# Shaping a minibinder for a bacterial glutathione peroxidase

The target is a bacterial glutathione peroxidase.

Target sequence: MTIYDIPVHTLAGEPASLADYRGRALLIVNVASKCGLTPQYAGLERLHETYAGRGFSVLGVPCNQFGGQEPGTADEIAQFCSTTYGVTFPLLEKTEVNGPGRHPLYSVLAAVPDSDGEAGDIQWNFEKFLVSPAGEVVRRFRPGTTPEDPELVKAVESELP

Starting binder sequence: REFDARYVIDEFERLGEDREAMMEWFEEEYPGIRLEDAFYDPENRVLELFDEDGNMYIFMMETEEAYYLGGYTFNRRR

A model of the two together, with the target as the first chain:
């Protein structure tokens, strides 16, 4: 199953198509502004800048479900990301990733096992999913795996078109 | 690994919500765990402790829940 037909909206609330990422590897990450892992934004931005010219993008998905650590409006989230971490990768609208209101994208993502063979609910802020240039989810990295992690970087490089 | 969330939370409160004191207490209480960092979100009352292997110990003060999230490494001590 590919992710390209699943409707999404940008952080600003505009309809968007994941099919715009067809042909590029994609790292989808649920994010938050008030978490001990929030400094991972810096590594995500570096990863994005390093590989964007080689067919790659990071895609951030703000989510308030873990500790209430993303309470802000779309404008507050955009301001924080831009001013504090210089984020240039795209962000989607604030999204539920677990539970009965879960966005259909995360129904697909949550079925993908991690390197230990465990699928299921998103565990915390900054869980990461690597998507192939064909739109297939190929890797899942739990929250503590940093953007600089050698296995994550190797996986990203292996998916570059 | 499971933790008694009430026990850990009571100690954090007894220590005045002091992250450094909490890290020292935690390492003494749970020998073999070495903490690298701690983060406390006072608005949401969430305590996050990070060990040297990048594992997280998360304590939700309002709900008295605890989580242990393993499976990442900073590769700082390997």
């Amino acid at each position: 199953m590919t992710i390209y037909d699943i409707p999404v909206h940008t952080l600003a609330g505009e309809p968007a198509s994941l099919a715009d990422y067809r042909g590029r590897a994609l790292l989808i990450v649920n994010v938050a502004s008030k978490c001990g892992l929030t400094p991972q934004y810096a590594g995500l931005e570096r990863l994005h800048e390093t590989y964007a010219g080689r067919g790659f993008s990071v895609l951030g998905v703000p989510c308030n479900q873990f500790g209430g650590q993303e309470p802000g409006t779309a404008d507050e989230i955009a301001q924080f990301c831009s001013t504090t971490y210089g984020v240039t990768f795209p962000l989607l609208e604030k999204t539920e990733v677990n539970g009965p209101g879960r966005h259909p994208l995360y129904s697909v993502l949550a079925a993908v096992p991690d390197s230990d063979g465990e699928a299921g609910d998103i565990q915390w802020n900054f869980e990461k999913f690597l998507v192939s240039p064909a739109g297939e989810v190929v890797r899942r990295f739990r929250p503590g795996t940093t953007p600089e992690d050698p296995e994550l970087v190797k996986a990203v490089e292996s998916e570059l078109p | 690994r499971e933790f008694d969330a009430r026990y850990v939370i009571d100690e954090f409160e007894r220590l005045g919500e002091d992250r450094e004191a909490m890290m020292e207490w935690f390492e003494e209480e749970y020998p073999g765990i070495r903490l690298e960092d701690a983060f406390y979100d006072p608005e949401n009352r969430v305590l996050e402790l990070f060990d040297e292997d990048g594992n997280m110990y998360i304590f939700m003060m309002e709900t008295e829940e605890a989580y242990y999230l393993g499976g990442y490494t900073f590769n700082r001590r390997r």

Every structure and binding outcome here is a computational prediction, and none has been measured in an experiment.

## 1. What does a smaller side chain do at binder position 72?

Tyr72Thr leaves predicted binding about the same. The binder's loop tyrosine rests against target Thr145, whereas threonine finds no consistent partner, so that contact seems to contribute little. The starting design stays in place.

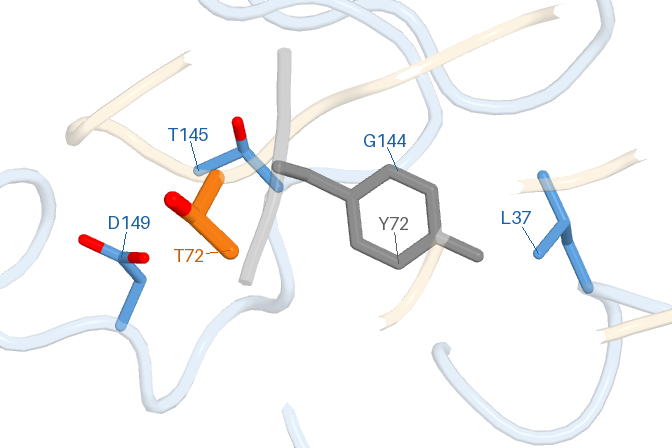
Tyr72Thr near target Gly144, Thr145 and Asp149, with the old side chain in gray, the new one in orange and target residues in blue. In every panel, a dashed line is a polar contact in that particular model; some don't hold up in repeat predictions, and the text doesn't count them.

## 2. What happens when three binder strands change together?

Phe39Tyr, Glu48Met and Ile58Trp make a far poorer predicted binder. Originally, Phe39 on the first strand covers target Lys34, Cys35 and Gly36. Binder Glu48 on the second hydrogen-bonds to target Gln69 and the Gly36 backbone, and Ile58 on the third meets target Trp124. Methionine cannot replace those hydrogen bonds, but the candidate has no reliable modelled placement, and no single substitution can be blamed.

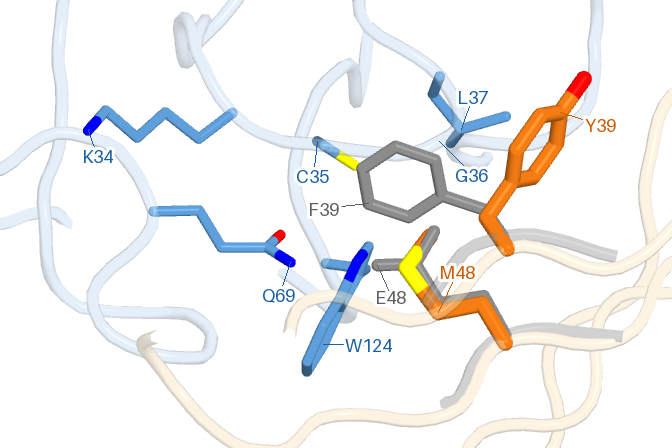
Glu48Met and Phe39Tyr, overlaid on the earlier design's pose, near target Lys34, Cys35, Gly36, Gln69 and Trp124.

## 3. How does histidine fare at binder position 58?

With Ile58His alone, predicted binding is much weaker. Isoleucine offers a nonpolar surface to the ring of target Trp124, and the more polar histidine may be costly to bury there. That remains an inference, because the candidate cannot be placed on the target with any certainty.

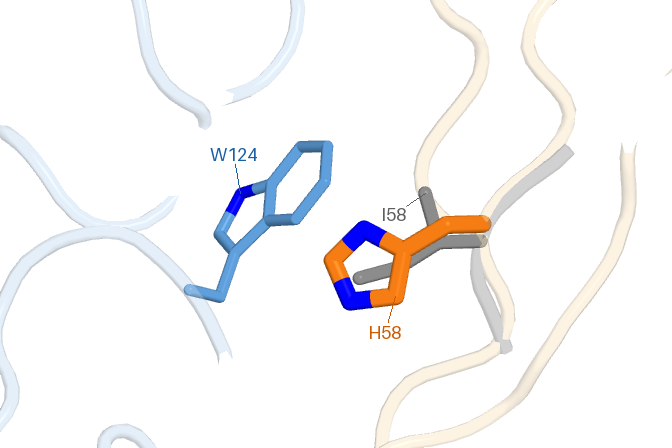
Ile58His beside target Trp124.

## 4. What if nonpolar contacts become polar?

The candidate carrying Phe50Asp, Met56Arg and Tyr72His is predicted to bind far more weakly. In the starting binder, Phe50 lies against target Gly36 and Leu37, and Met56 on the neighboring strand also reaches that leucine. Charged groups would plausibly suit this patch badly, since they must shed water to approach it. No dependable arrangement emerges to confirm this, and the effects of the substitutions cannot be separated.

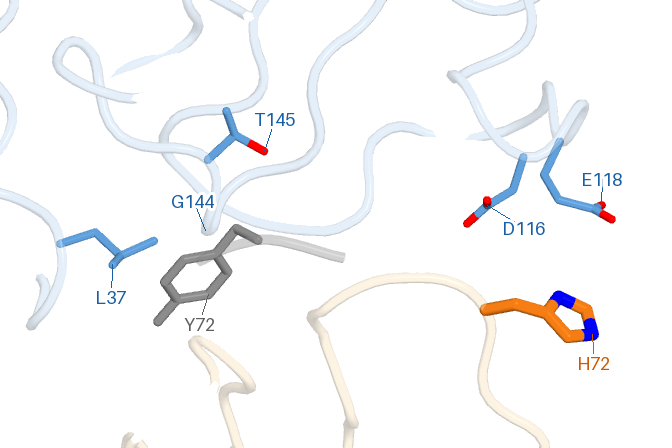
Tyr72His, overlaid on the earlier design's pose, near target Asp116, Glu118, Gly144 and Thr145.

## 5. What comes of changing the first strand along with the loop?

Together, Asp37Phe, Phe39Tyr and Tyr72Thr give a better predicted binder, which becomes the best design so far. Binder Phe37 grazes target Gly36, where aspartate had no lasting contact. Tyr39 keeps the ring's contacts with target Lys34, Cys35 and Gly36 and adds a hydrogen bond to the Lys34 backbone, while Thr72 just reaches target Thr145.

The binder also shifts: its Asn44 gains a hydrogen bond to the target Gly67 backbone, and its Met56 now meets target Trp124 and Pro143. The tyrosine's new bond is an appealing explanation, but the gain belongs to the set.

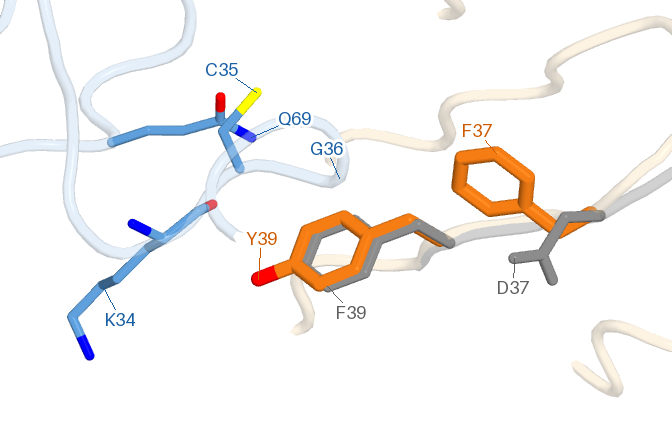
Phe39Tyr and Asp37Phe with target Lys34, Cys35, Gly36 and Gln69.

## 6. How do aspartate, histidine and alanine work together?

Glu48Asp, Ile58His and Thr72Ala are predicted to impair binding severely, leaving no trustworthy model of the complex. Aspartate keeps glutamate's charge but may be too short to reach target Gly36 and Gln69. However, Ile58His was already very damaging by itself in the starting design and could account for the result. Binder Thr72 had only a faint contact with target Thr145 to lose.

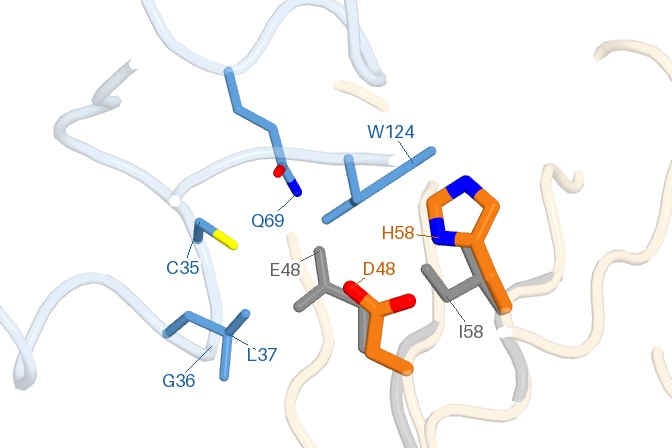
Glu48Asp and Ile58His, overlaid on the earlier design's pose, near target Gly36, Gln69 and Trp124.

## 7. What does proline do near the binder's end?

Phe74Pro makes no appreciable difference to predicted binding and is not kept. The loop phenylalanine leans on target Asp149 and Pro150, while proline holds no regular contact. At this stage, the design appears not to depend on that packing.

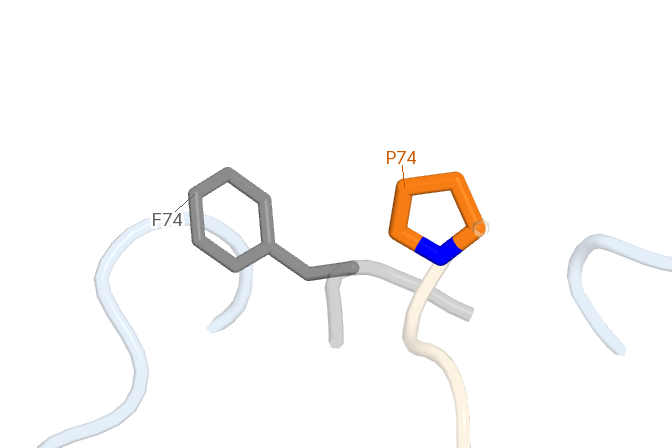
Phe74Pro, with the old binder overlaid on the new pose and no target residue close enough to be drawn.

## 8. What follows from new side chains at positions 39, 46 and 72?

After Tyr39Glu, Val46Ile and Thr72Tyr, predicted binding is far weaker. Binder Val46 only brushes target Gly67, Gln69 and Trp124, and Thr72 is similarly peripheral. Tyr39, by contrast, spans target Lys34 through Gly36, so exchanging its ring for a flexible acid is a likely cause. The candidate's placement is too uncertain to check this, and the other substitutions may contribute.

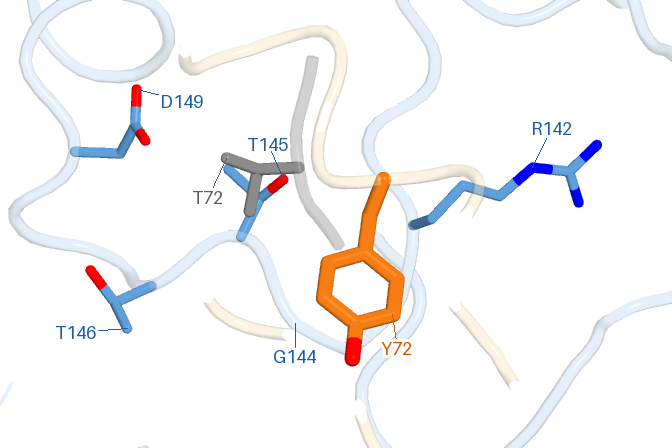
Thr72Tyr near target Arg142, Gly144, Thr145, Thr146 and Asp149.

## 9. How does a larger ring behave at binder position 50?

Predicted binding is essentially unchanged by Phe50Trp. Tryptophan keeps the contact with target Leu37 and trades Gly36 for Trp124, while binder Phe37 settles onto target Gly36. Meanwhile, binder Met56 loses target Leu37 and Pro143, and binder Leu69 loses target Trp124. The gains and losses may cancel, and Phe50 stays.

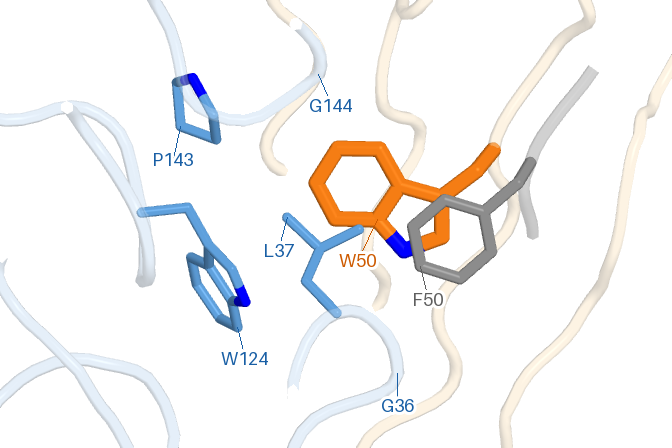
Phe50Trp among target Gly36, Leu37, Trp124, Pro143 and Gly144.

## 10. What if position 56 shrinks while the loop grows?

Met56Val, Thr72Tyr and Thr73Ile yield a much poorer predicted binder. Methionine reaches target Leu37, Trp124 and Pro143, but the shorter valine holds none of them. The loop residues also lose their light contacts with target Thr145 and Ser115.

Farther away, hydrogen bonds from binder Asp41 to target Gln69 and from binder Asn44 to the target Gly67 backbone disappear, as does binder Leu69's contact with target Gln123. Losing methionine's reach may matter most, though it is not tested alone.

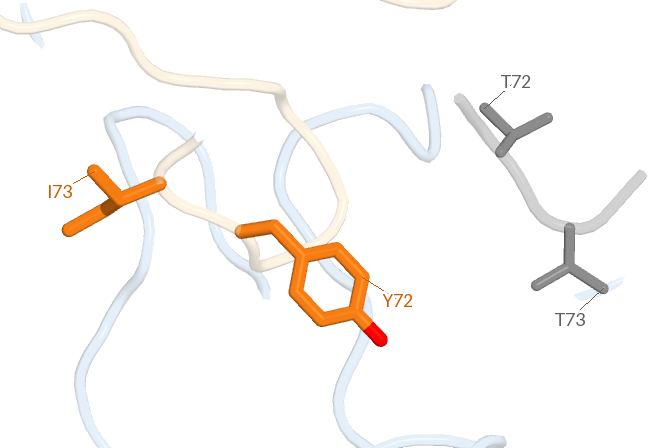
Thr72Tyr and Thr73Ile, with the old binder overlaid on the new pose and no target residue near enough to be drawn.

## 11. How does phenylalanine compare with methionine at position 56?

The Met56Phe candidate is predicted to bind more weakly. The ring retains target Leu37, Trp124 and Pro143 and even adds Gly144, so the contacts do not explain the decline. Perhaps flexible methionine follows this surface more comfortably than a rigid ring can.

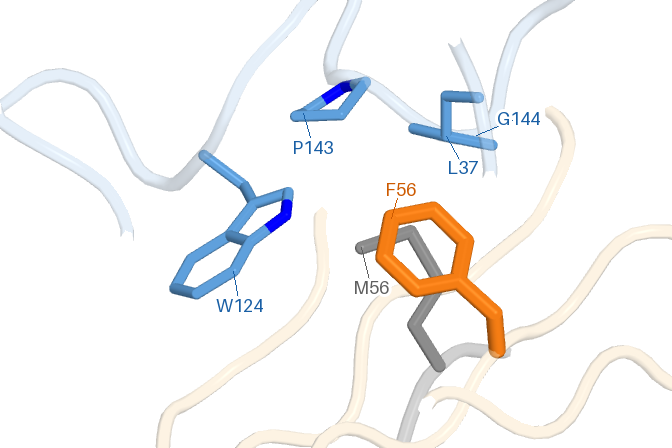
Met56Phe with target Leu37, Trp124, Pro143 and Gly144.

## 12. What does a nonpolar residue do at binder position 48?

Glu48Ile is predicted to impair binding greatly, and the binder no longer has a well-defined position. Isoleucine's side chain cannot make glutamate's hydrogen bonds to target Gln69 and the Gly36 backbone. As a lone substitution, this gives direct reason to think that Glu48 is a polar anchor, consistent with the candidates carrying methionine or aspartate here.

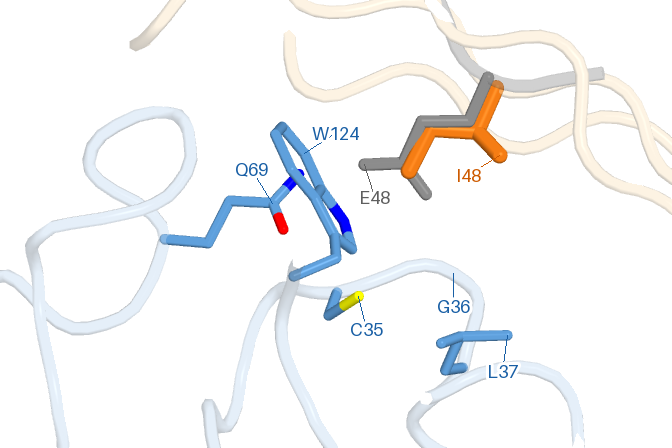
Glu48Ile near target Cys35, Gly36, Leu37, Gln69 and Trp124.

## 13. What about an aromatic residue on the fourth strand?

With Leu69Phe, the binder is predicted to bind more tightly, making this the best design so far. Leucine touches target Gln123 and Trp124, whereas phenylalanine keeps only Gln123. Binder Met56 also loses target Leu37. The flat ring might fit the glutamine better, but the contacts alone do not account for the gain.

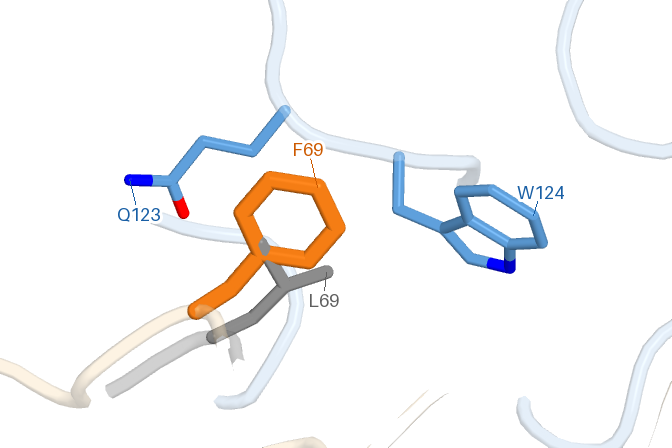
Leu69Phe beside target Gln123 and Trp124.

## 14. What is the effect of three acidic substitutions?

Arg19Glu, Glu43Asp and Gly70Glu are predicted to improve binding, and all are carried forward. Position 19, in the binder's second helix, has no persistent target contact before or after. Asp43 preserves the salt bridge to target Lys34 with a shorter side chain, and Glu70 lightly meets target Gln123, where glycine had no regular partner.

Elsewhere, binder Val46 closes against target Gly67, and new hydrogen bonds join binder Glu48 to target Trp124 and binder Asn75 to target Asp149. The interface may be better seated overall, though which substitution is responsible is unknown.

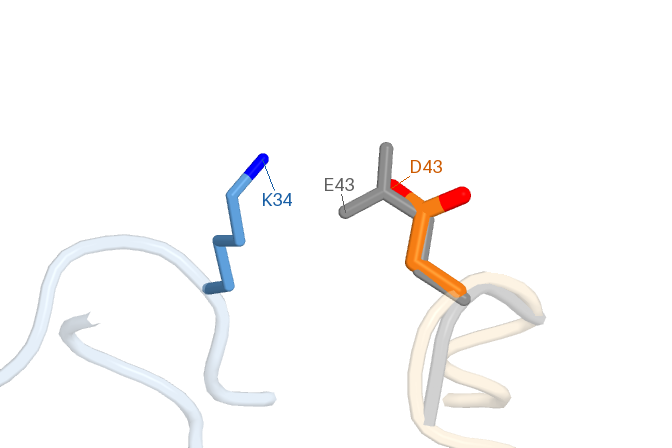
Glu43Asp with target Lys34.

## 15. How does the binder's tail end respond to different nonpolar residues?

Combining Phe69Met, Thr72Ile and Phe74Met makes predicted binding much weaker. Met69 touches target Gln123 and Trp124, and position 72 remains a glancing contact. The larger change is at binder Phe74, which by now nestles among target Ser115, Phe141, Thr145 and Glu151. Methionine keeps none of these.

Hydrogen bonds from binder Thr73 to target Asp116 and from binder Glu48 to target Trp124 also vanish. Although proline was tolerated at position 74 earlier, the ring may matter more in its new surroundings, a possibility this combination cannot isolate.

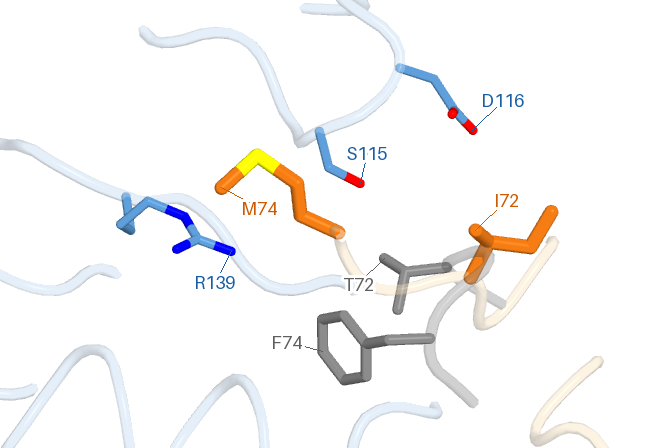
Phe74Met and Thr72Ile, with the old binder overlaid on the new pose, near target Ser115, Asp116 and Arg139.

## 16. What happens when a loop asparagine becomes aromatic?

Asn44Phe gives a roughly equivalent predicted binder, so asparagine is retained. Asn44 sits against target Gly67 and Gly68 and hydrogen-bonds to the Gly68 backbone. Phenylalanine instead spreads over target Lys34, Gly68, Gln69 and Pro71. That broader packing seems to be offset by polar losses: binder Tyr39 and Asp43 give up their hydrogen bond and salt bridge to target Lys34, and binder Asp41 its bond to target Gln69.

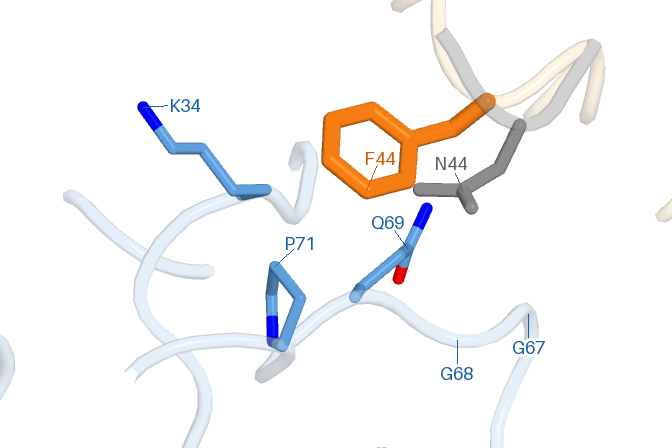
Asn44Phe with target Lys34, Gly67, Gly68, Gln69 and Pro71.

## 17. What does a charge reversal do alongside two other changes?

A candidate with Val46Thr, Glu48Arg and Thr73Trp is a far poorer predicted binder, with no credible bound arrangement. In the best design so far, Glu48 bonds to target Gly36, Gln69 and Trp124. Arginine is longer and donates hydrogen bonds where glutamate accepts them, so it probably cannot fill that role. Disturbing binder Val46's packing with target Gly67 and Trp124, or binder Thr73's bonds to target Asp116, could add to the cost.

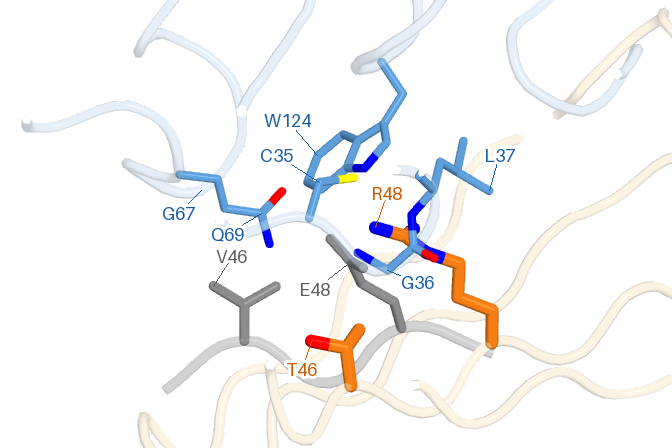
Glu48Arg and Val46Thr near target Gly36, Gly67, Gln69 and Trp124.

## 18. How does lysine fare at binder position 37?

Predicted binding is weaker with Phe37Lys. Both side chains lie against target Gly36, and lysine adds a hydrogen bond to its backbone, so the contacts offer no clear explanation. One possibility is that restraining and partly burying a flexible, charged chain costs more than the bond returns.

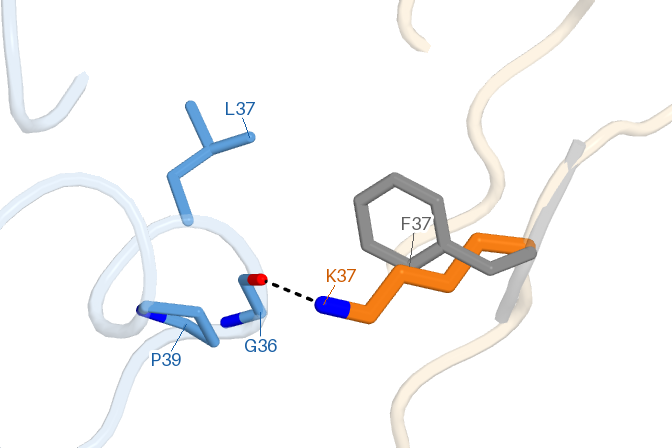
Phe37Lys near target Gly36, Leu37 and Pro39.

## What does this target want from a binder?

The best design overall is candidate 14, which carries Arg19Glu, Asp37Phe, Phe39Tyr, Glu43Asp, Leu69Phe, Gly70Glu and Tyr72Thr. It is a far better predicted binder than the starting design, and its interface is modelled with confidence.

Final binder sequence: REFDARYVIDEFERLGEDEEAMMEWFEEEYPGIRLEFAYYDPDNRVLELFDEDGNMYIFMMETEEAYYFEGTTFNRRR

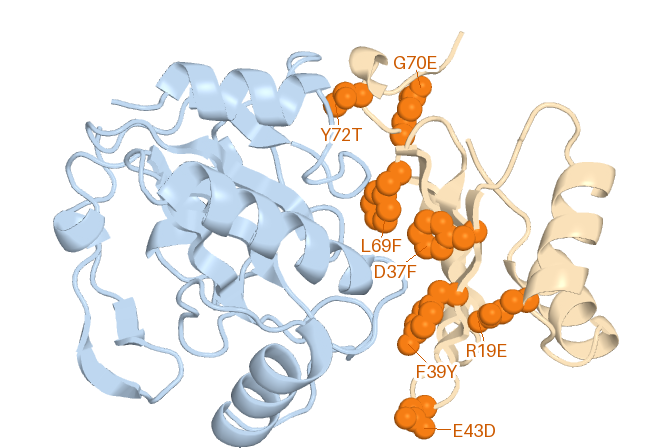
The whole final complex, with the target in pale blue, the binder in pale orange and side chains that differ from the start as orange spheres.

The predictions favor glutamate at binder position 48, hydrogen-bonded to target Gly36, Gln69 and Trp124, with nonpolar side chains around it. Aromatic rings at binder positions 37, 39 and 50 cover the target stretch from Lys34 to Leu37. Binder Val46, Ile58 and a flexible Met56 meet target Trp124, while phenylalanine is preferred to leucine at binder position 69, against target Gln123.

At the edges, the favored design pairs binder Asp41 with target Gln69, binder Asp43 with target Lys34, and binder Asn44 with the target Gly68 backbone. Its tail uses Thr73 and Asn75 to bond to target Asp116 and Asp149, with Phe74 packed against target Phe141 and its neighbors. The individual value of these edge contacts is less certain.

Above all, the predictions argue against replacing binder Glu48 or putting histidine at position 58. They also disfavor phenylalanine at 56 and lysine at 37 and, on evidence from combined substitutions only, charges at 39, 50 and 56 or a short side chain at 56. Extra bulk at 44 or 50 brings no predicted benefit, apparently because the new contacts displace existing ones.